# Editing an antibody against a DUF465 protein

The target is a DUF465 domain-containing protein from Hyphomicrobiales, possibly just one domain of it. The site is helical and rich in charged side chains, and our binder is an antibody Fv.

Target sequence: MILRKNCSLVDQRSVVTSEQEQADIRLELARLKQDHADFDAAIQAMIATGCDPLRIQRMKKKKLSCKDKMQQLEDRIIPDIIA

Starting design: VH: EVQLVQSGAEVKKPGASVKVSCKASGYTLEDYDIHWVRQAPGQGLEWIGGIDPLLDETKYRRKFQGRVTMTADTSTSTVYMELSSLRSEDTAVYYCTRSKDSSPYTSDMYWGQGTLVTVSS VL: DVQVTQSPSSLSASVGDRVTITCRSSQSLLSSKGKNLLSWYLHKPGKAPQLLIYGASTRASGVPDRFSGSGSGTDFTLTISSLQPEDFATYYCLQSWSSTPTFGQGTKVEIK

This is the structural model for those sequences.
Amino acid sequence: MILRKNCSLVDQRSVVTSEQEQADIRLELARLKQDHADFDAAIQAMIATGCDPLRIQRMKKKKLSCKDKMQQLEDRIIPDIIA
Amino acid sequence: EVQLVQSGAEVKKPGASVKVSCKASGYTLEDYDIHWVRQAPGQGLEWIGGIDPLLDETKYRRKFQGRVTMTADTSTSTVYMELSSLRSEDTAVYYCTRSKDSSPYTSDMYWGQGTLVTVSS
Amino acid sequence: DVQVTQSPSSLSASVGDRVTITCRSSQSLLSSKGKNLLSWYLHKPGKAPQLLIYGASTRASGVPDRFSGSGSGTDFTLTISSLQPEDFATYYCLQSWSSTPTFGQGTKVEIK
Repeated sequence: MILRKNCSLVDQRSVVTSEQEQADIRLELARLKQDHADFDAAIQAMIATGCDPLRIQRMKKKKLSCKDKMQQLEDRIIPDIIA
Repeated sequence: EVQLVQSGAEVKKPGASVKVSCKASGYTLEDYDIHWVRQAPGQGLEWIGGIDPLLDETKYRRKFQGRVTMTADTSTSTVYMELSSLRSEDTAVYYCTRSKDSSPYTSDMYWGQGTLVTVSS
Repeated sequence: DVQVTQSPSSLSASVGDRVTITCRSSQSLLSSKGKNLLSWYLHKPGKAPQLLIYGASTRASGVPDRFSGSGSGTDFTLTISSLQPEDFATYYCLQSWSSTPTFGQGTKVEIK
């Protein structure tokens, strides 16, 4: 009686799930959010200690770059809508 | 005036490593990401990975994870791609290309001239 | 990974012919802002790849009018309205929706 259904697992190489791609995007976004916060904290400390203005400007450039990349990744987030 | 000039052809044995350079001129290296793409003989184009020289962050295709390292030297405006544990299937022309961001939205059209890496015993 | 598959793998055509190449994605390439994250490249032996189309339908700077892109979501088309001798090349689509971009396998266009 046992009707062995032929589960074709041999095609797993062609299966791409949006859940895995969404997880990768969200992970990278989380890394960028952390980097942005770290750069922001570094800028605050540099200002408070009177650090070289050129070094502060470079750190501000890094913070801006993080924000730009975060915006690009956010364009690819599928909203988590649970009905 | 933007140019990406790559190092010359290399011949390597299986198990060795290769380090290909990509020297940028006509712009500030830190302003753009650099990506690497290869083509093996008779095969299509394959994205390997990319580097953000400003943030010193890298992203690699999973199949290369653990064998590829990308670095940037902003003082010489040069990016490097090192591929280790070489196999015969790594024989390919390797290209660097400039991208406006690390995201796939590139409208940039500057590419290096390509570097032939031959892996043979 | 998001996979993209091109059709045909190769074709032969005459100068002046209309050529159509398709690219199909395993998932939608439409971003939350309505952008289709697909590009088309041309590649000739001994030369670096050349960007033709990005955003599925926007022609890159300097690309002749005979090249056009269309489609949305999972199905995309590159059209060459009147094939020229310099259009002999291999054409690739590239999905850039995921964090690890993927090229199609290529379509070789041969001139009779």

The site includes acidic Glu21, Glu28 and Asp75, basic Arg58, Lys61, Lys62, Lys69 and Arg76, and nonpolar Ile25 and Phe39. Binder residues carry the label VH or VL, and unlabelled residues are the target's. Numbering is sequential along each chain. Every structure and outcome here is a computed prediction, untested by experiment.

## 1. VH Leu54Gly, VH Lys59Tyr and VL Ser98Asn

VH Leu54 rests against Lys61 and Lys62, VH Lys59 forms a salt bridge with Glu28, and VL Ser98 grazes Glu21. Do these edits weaken or strengthen predicted binding?

Result: They weaken it greatly, so the starting design remains the running best. The mutant cannot be placed reliably. Losing both a packing side chain and a charge pair could explain this.

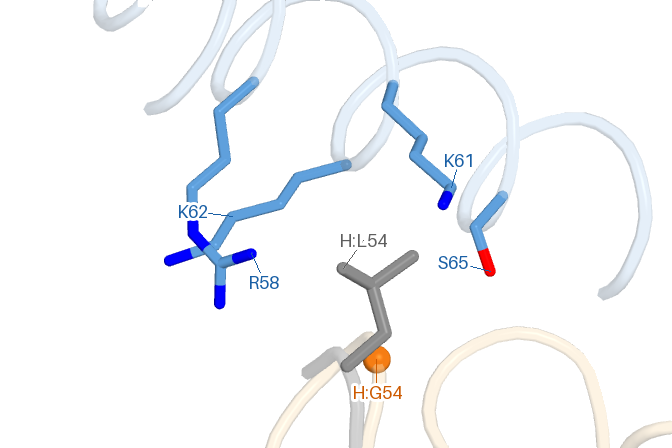
VH Leu54Gly overlaid on the earlier pose, with the old side chain gray, the new residue orange, and target Arg58, Lys61, Lys62 and Ser65 blue. The close-ups each come from a single predicted structure, whose polar contacts are dashed; only those that persist from model to model count as bonds in the text.

## 2. VL Trp97Phe

In CDR-L3, VL Trp97 lies against Glu21, Ile25 and Ile78, and its backbone hydrogen-bonds to Arg76. Does phenylalanine improve predicted binding?

Result: No, it makes binding worse, and the pose is uncertain. In these surroundings, the smaller ring may cover the target less well.

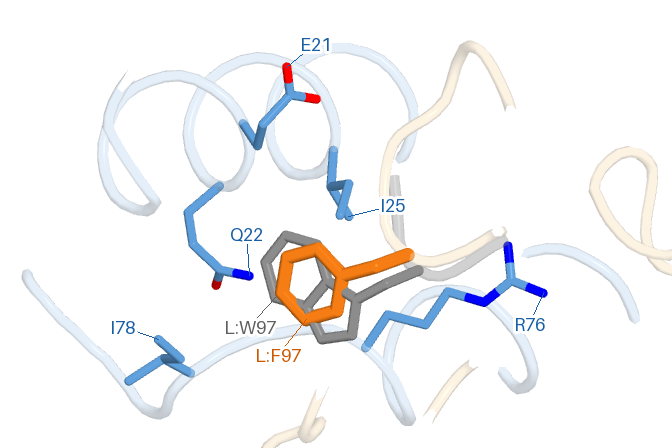
VL Trp97Phe with target Glu21, Ile25, Arg76 and Ile78.

## 3. VH Leu54Phe, VL Lys33Asn and VL Trp97Tyr

VH Leu54 meets Lys61 and Lys62, VL Lys33 pairs with Asp75, and VL Trp97 covers the patch around Ile25. Is this mutant predicted to bind more strongly?

Result: No, it appears to bind more weakly. No dependable pose emerges. Asparagine cannot keep the salt bridge to Asp75, though either aromatic edit may also contribute.

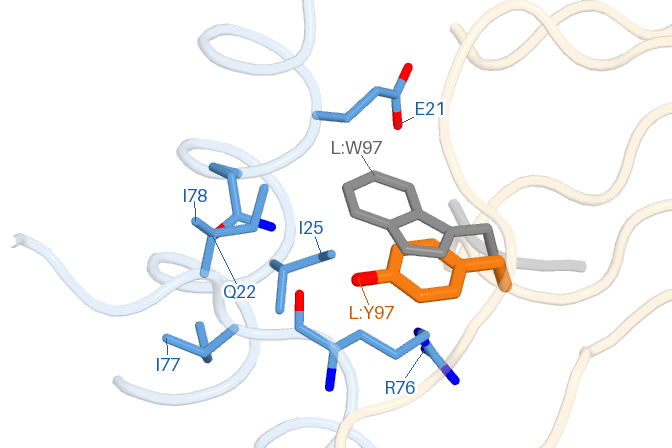
VL Trp97Tyr overlaid on the earlier pose, near target Glu21, Ile25 and Arg76.

## 4. VH Ser102Tyr, VL Ser32Asp and VL Ser96Phe

VH Ser102 touches Lys69, VL Ser32 hydrogen-bonds to the backbone of Asp75, and VL Ser96 has no consistent contact. What do these edits do to predicted affinity?

Result: They lower it sharply, leaving the contacts unresolved. A new carboxylate beside Asp75 may be repelled, and two large rings may crowd spaces that held serines.

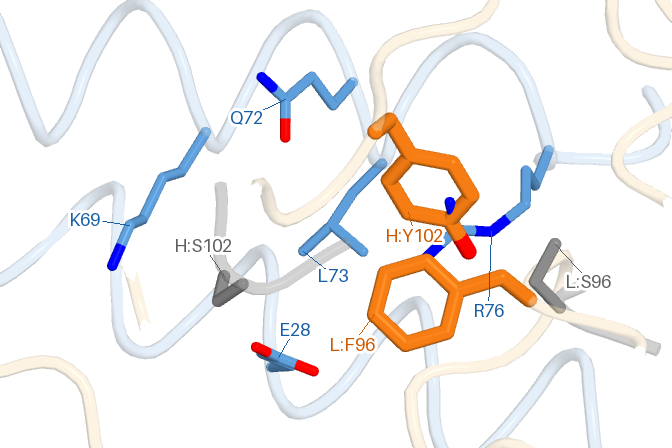
VH Ser102Tyr and VL Ser96Phe overlaid on the earlier pose, near target Lys69, Gln72 and Arg76.

## 5. VL Ser31Asn

VL Ser31, in CDR-L1, sits against Asp75. Does asparagine weaken or strengthen modelled binding?

Result: It strengthens it, and this mutant becomes the running best. VL Asn31 still meets Asp75, while VL Trp97 now also leans on Arg76. A somewhat larger, neutral side chain may help the neighbouring loops settle around these two target residues.

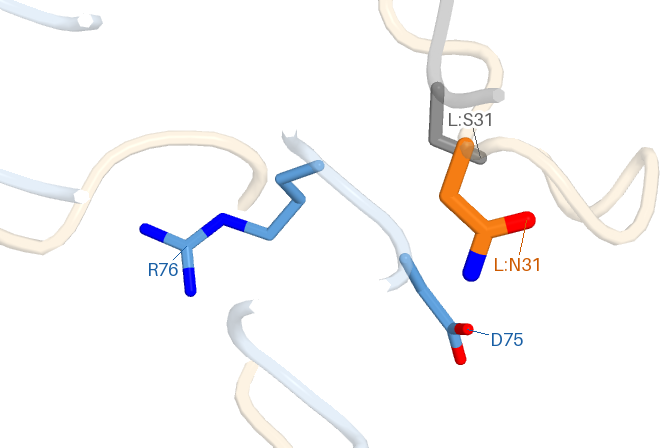
VL Ser31Asn with target Asp75 and Arg76.

## 6. VL Gln27Met and VL Asn31Glu

VL Gln27 only brushes Ser18, while VL Asn31 contacts Asp75. Do these edits improve predicted binding?

Result: No, they make it worse. The pose is unreliable, but repulsion between the new glutamate and Asp75 is a reasonable guess. The methionine's share is unknown.

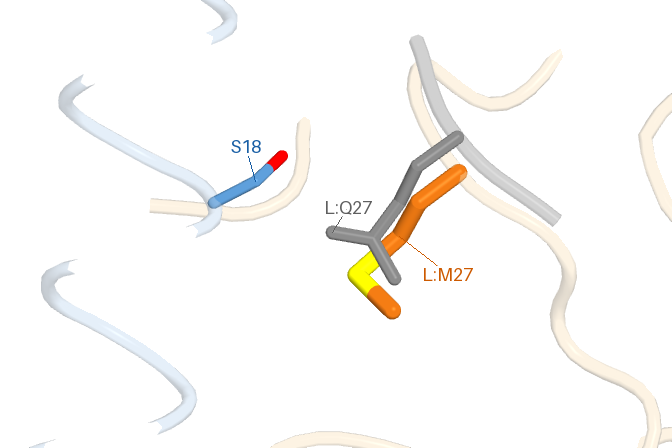
VL Gln27Met overlaid on the earlier pose, near target Ser18.

## 7. VH Lys59Arg

VH Lys59, in CDR-H2, lies against Glu28 and forms a salt bridge with it. Is the arginine mutant predicted to bind more strongly?

Result: No, it appears to bind far more weakly, with no clear placement on the target. Since the charge is conserved, shape probably matters: arginine's longer reach and broad guanidinium group may not fit where lysine does.

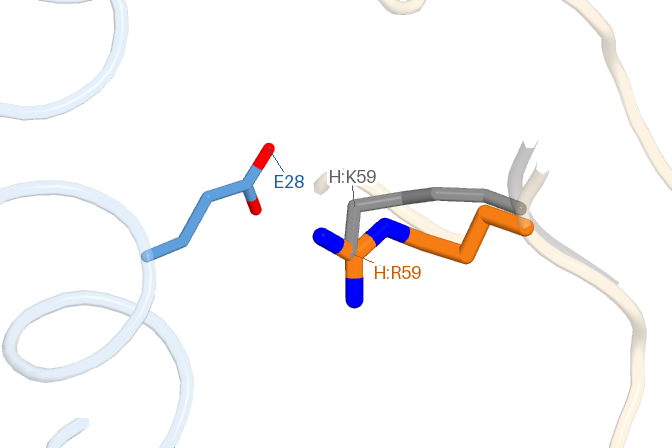
VH Lys59Arg overlaid on the earlier pose, near target Glu28.

## 8. VL Asn31Ser and VL Trp97Tyr

VL Asn31 touches Asp75. VL Trp97 rests on Ile25 and Arg76, with a backbone hydrogen bond to the latter. What happens to predicted affinity?

Result: It falls steeply, and the new contacts cannot be read. Restoring serine undoes the helpful edit of mutant 5, and the smaller, more polar ring may add to the cost.

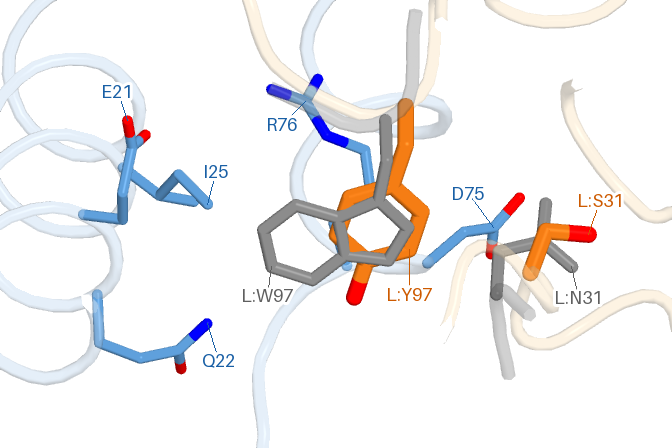
VL Trp97Tyr and VL Asn31Ser overlaid on the earlier pose, near target Ile25, Asp75 and Arg76.

## 9. VH Asp101Phe and VL Leu37Tyr

VH Asp101, in CDR-H3, has no stable target contact, while VL Leu37, in CDR-L1, lies against Arg76. Do two new rings weaken or strengthen predicted binding?

Result: They strengthen it, and both join the running best. VL Tyr37 keeps the Arg76 contact, and VH Phe101 finds no regular partner. Meanwhile, Lys69 trades its salt bridge with VH Asp33 for one with VH Glu57. An aromatic face may suit arginine, although the phenylalanine could also help by shaping its loop.

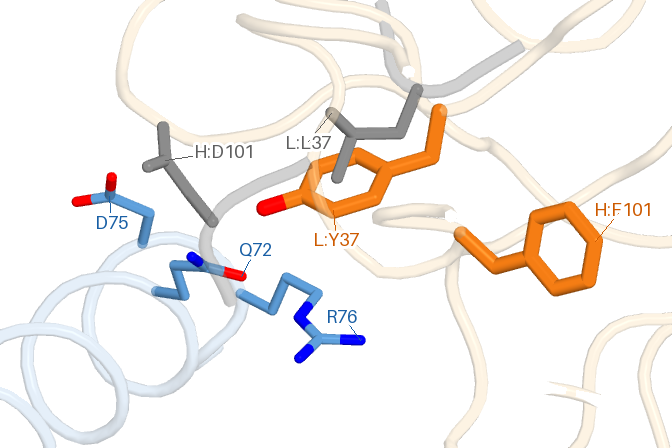
VL Leu37Tyr and VH Asp101Phe with target Gln72, Asp75 and Arg76.

## 10. VH Asp31Gln, VH Leu55Glu and VL Gln27Asn

VH Asp31 pairs with Lys61, VH Leu55 nestles among Phe39, Lys62, Cys66 and Lys69, and VL Gln27 skims Thr17 and Glu21. Do these edits improve modelled binding?

Result: No, they make it much worse, and no trustworthy pose remains. Despite the nearby lysines, glutamate probably suits this niche poorly, because their hydrocarbon stems can form a nonpolar surface with Phe39 and Cys66. Removing the charge opposite Lys61 may hurt too.

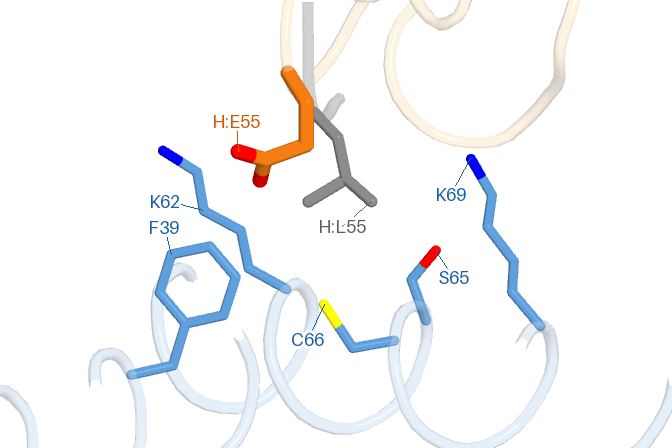
VH Leu55Glu overlaid on the earlier pose, near target Phe39, Lys62, Cys66 and Lys69.

## 11. VH Tyr105Thr and VL Trp97Phe

VH Tyr105, in CDR-H3, just reaches Asp75. VL Trp97 holds Arg76 through packing and a backbone hydrogen bond. Is this mutant predicted to bind more strongly?

Result: No, it appears to bind much more weakly. Shrinking two aromatic residues may leave the loops poorly supported in this design, but the pose is too uncertain to tell.

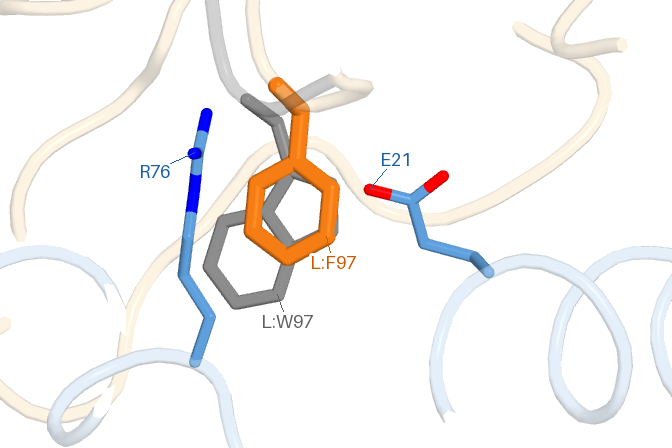
VL Trp97Phe with target Glu21 and Arg76.

## 12. VH Asp33Glu, VH Ser103Leu and VL Ser99Thr

VH Asp33 and VL Ser99 currently lack consistent contacts, and VH Ser103 only grazes Gln72. What does enlarging all three do to predicted affinity?

Result: It raises it, giving a new running best. VH Glu33 forms a salt bridge with Lys69, VH Leu103 rests on Gln72, and VL Thr99 meets Ile25. Backbone hydrogen bonds also appear from VL Asp1 to Glu21 and from VL Ser96 to Arg76. The added reach plausibly closes small gaps, though no single edit can take the credit.

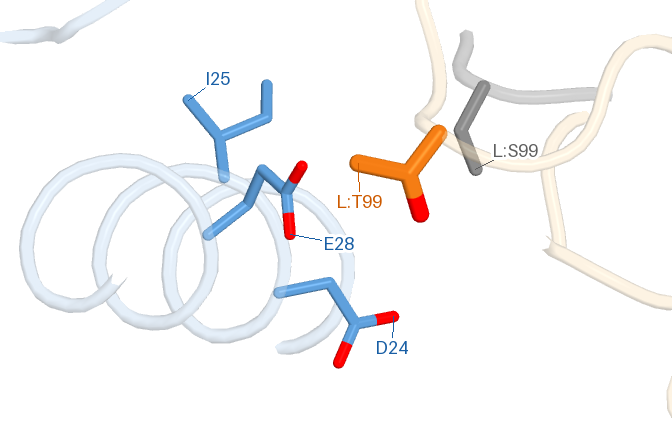
VL Ser99Thr with target Asp24, Ile25 and Glu28.

## 13. VH Glu33Asp, VH Leu55Asn and VL Ser96Thr

VH Glu33 pairs with Lys69, VH Leu55 fills the niche beside Phe39, and the backbone of VL Ser96 hydrogen-bonds to Arg76. Do these edits weaken or strengthen predicted binding?

Result: They weaken it severely. VH Asp33 loses the salt bridge and VH Asn55 merely skirts the niche, while VL Thr96 keeps its bond. CDR-H3 gains contacts with Asp68 and Gln72, but VH Leu103 no longer packs against Gln72, and the bridge from VH Lys59 to Glu28 breaks. The shorter acid and lost nonpolar packing are likely causes.

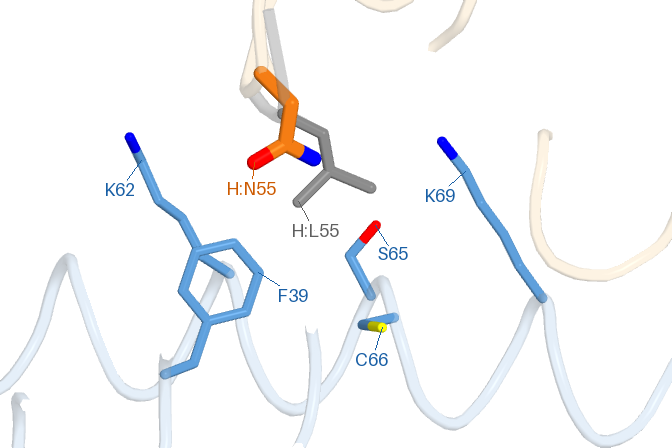
VH Leu55Asn with target Phe39, Lys62, Cys66 and Lys69.

## 14. VH Leu29Phe, VH Tyr105Thr and VL Trp97Phe

VH Leu29, in CDR-H1, has no regular target partner, VH Tyr105 now brushes Gln72, and VL Trp97 still holds Arg76. Do these edits improve predicted binding?

Result: Yes, and all three enter the running best. VL Phe97 preserves both interactions with Arg76, VL Thr99 gains contact with Asp24, and neither new VH residue steadily touches the target. These contacts hardly explain the contrast with mutant 11. The difference may come from VH Phe29, the edits kept from mutant 12, or both.

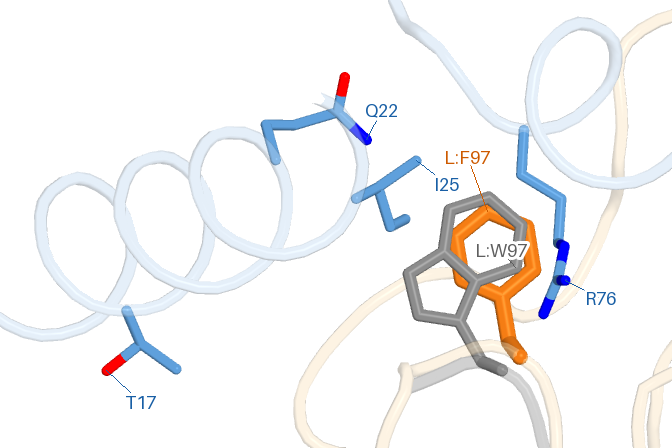
VL Trp97Phe with target Thr17, Gln22, Ile25 and Arg76.

## 15. VH Leu55Pro and VL Phe97Tyr

VH Leu55 contacts Phe39, Lys62, Cys66 and Lys69, while VL Phe97 engages Arg76. Is this mutant predicted to bind more strongly?

Result: No, it appears to bind more weakly. VH Pro55 keeps only Phe39, VH Leu54 exchanges Lys61 for Phe39, and VH Glu57 loses its bridge to Lys69. VL Tyr97 adds a hydrogen bond to the Arg76 backbone, and Lys62 gains polar partners, but these gains seem insufficient to offset the disturbance in CDR-H2.

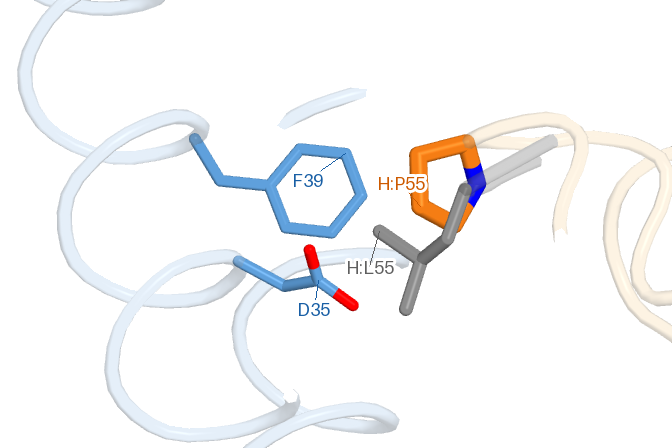
VH Leu55Pro near target Asp35 and Phe39, with the old binder overlaid on the new pose.

## 16. VL Gln27Thr

VL Gln27, in CDR-L1, now rests against Glu21. What does threonine do to predicted affinity?

Result: It leaves it about unchanged, and the running best stands. VL Thr27 gives up Glu21 and only brushes Ser18, suggesting that this contact contributes little.

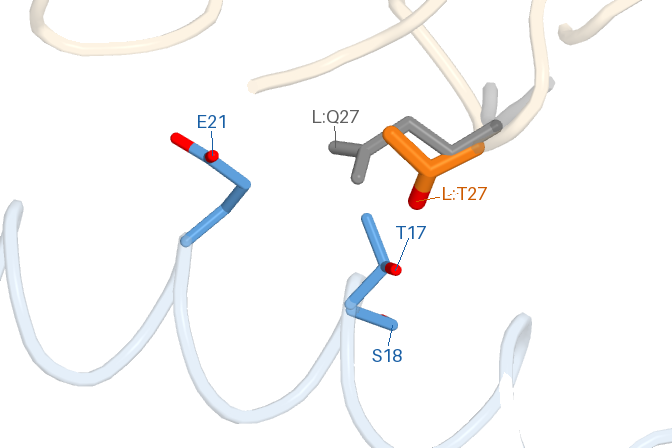
VL Gln27Thr with target Thr17, Ser18 and Glu21.

## What this target wants from a binder

The overall best is mutant 14, predicted to bind far better than the start, with a confidently modelled interface. Its VH carries Leu29Phe, Asp33Glu, Asp101Phe, Ser103Leu and Tyr105Thr, and its VL carries Ser31Asn, Leu37Tyr, Trp97Phe and Ser99Thr.

Final design: VH: EVQLVQSGAEVKKPGASVKVSCKASGYTFEDYEIHWVRQAPGQGLEWIGGIDPLLDETKYRRKFQGRVTMTADTSTSTVYMELSSLRSEDTAVYYCTRSKFSLPTTSDMYWGQGTLVTVSS VL: DVQVTQSPSSLSASVGDRVTITCRSSQSLLNSKGKNYLSWYLHKPGKAPQLLIYGASTRASGVPDRFSGSGSGTDFTLTISSLQPEDFATYYCLQSFSTTPTFGQGTKVEIK

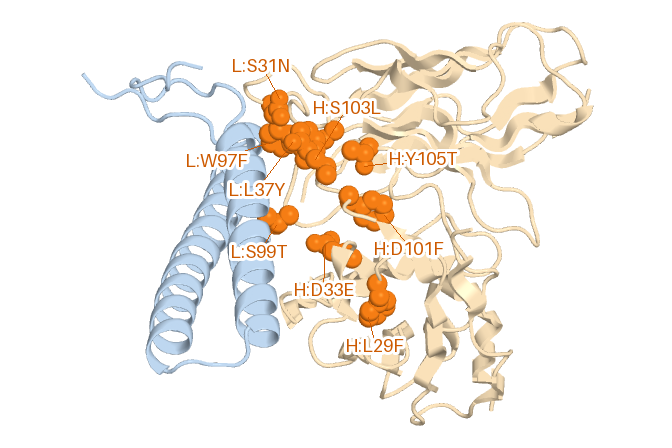
The final complex, with the target pale blue, the binder pale orange, and side chains that differ from the start as orange spheres.

On the VH side, the predictions favor charge pairs around a nonpolar centre. VH Glu30 faces Arg58, VH Asp31 faces Lys61, and VH Glu33, VH Asp52 and VH Glu57 surround Lys69. VH Leu54 and VH Leu55 supply the packing, while Glu28 is best met by lysine at VH 59.

On the VL side, they favor neutral VL Asn31, hydrogen-bonding VL Ser32 and positive VL Lys33 around Asp75, aromatic VL Tyr37 and VL Phe97 against Arg76, and VL Thr99 on Asp24 and Ile25. Of the retained edits, only VL Ser31Asn shows a predicted gain by itself.

The predictions argue against arginine at VH 59. Less directly, since these edits come in combinations, they also disfavor polar residues or proline at VH 55, acids beside Asp75, and tyrosine at VL 97. Avoid treating phenylalanine at VL 97 as a gain in itself: it is disfavored alone in the starting design, yet belongs to the best combination.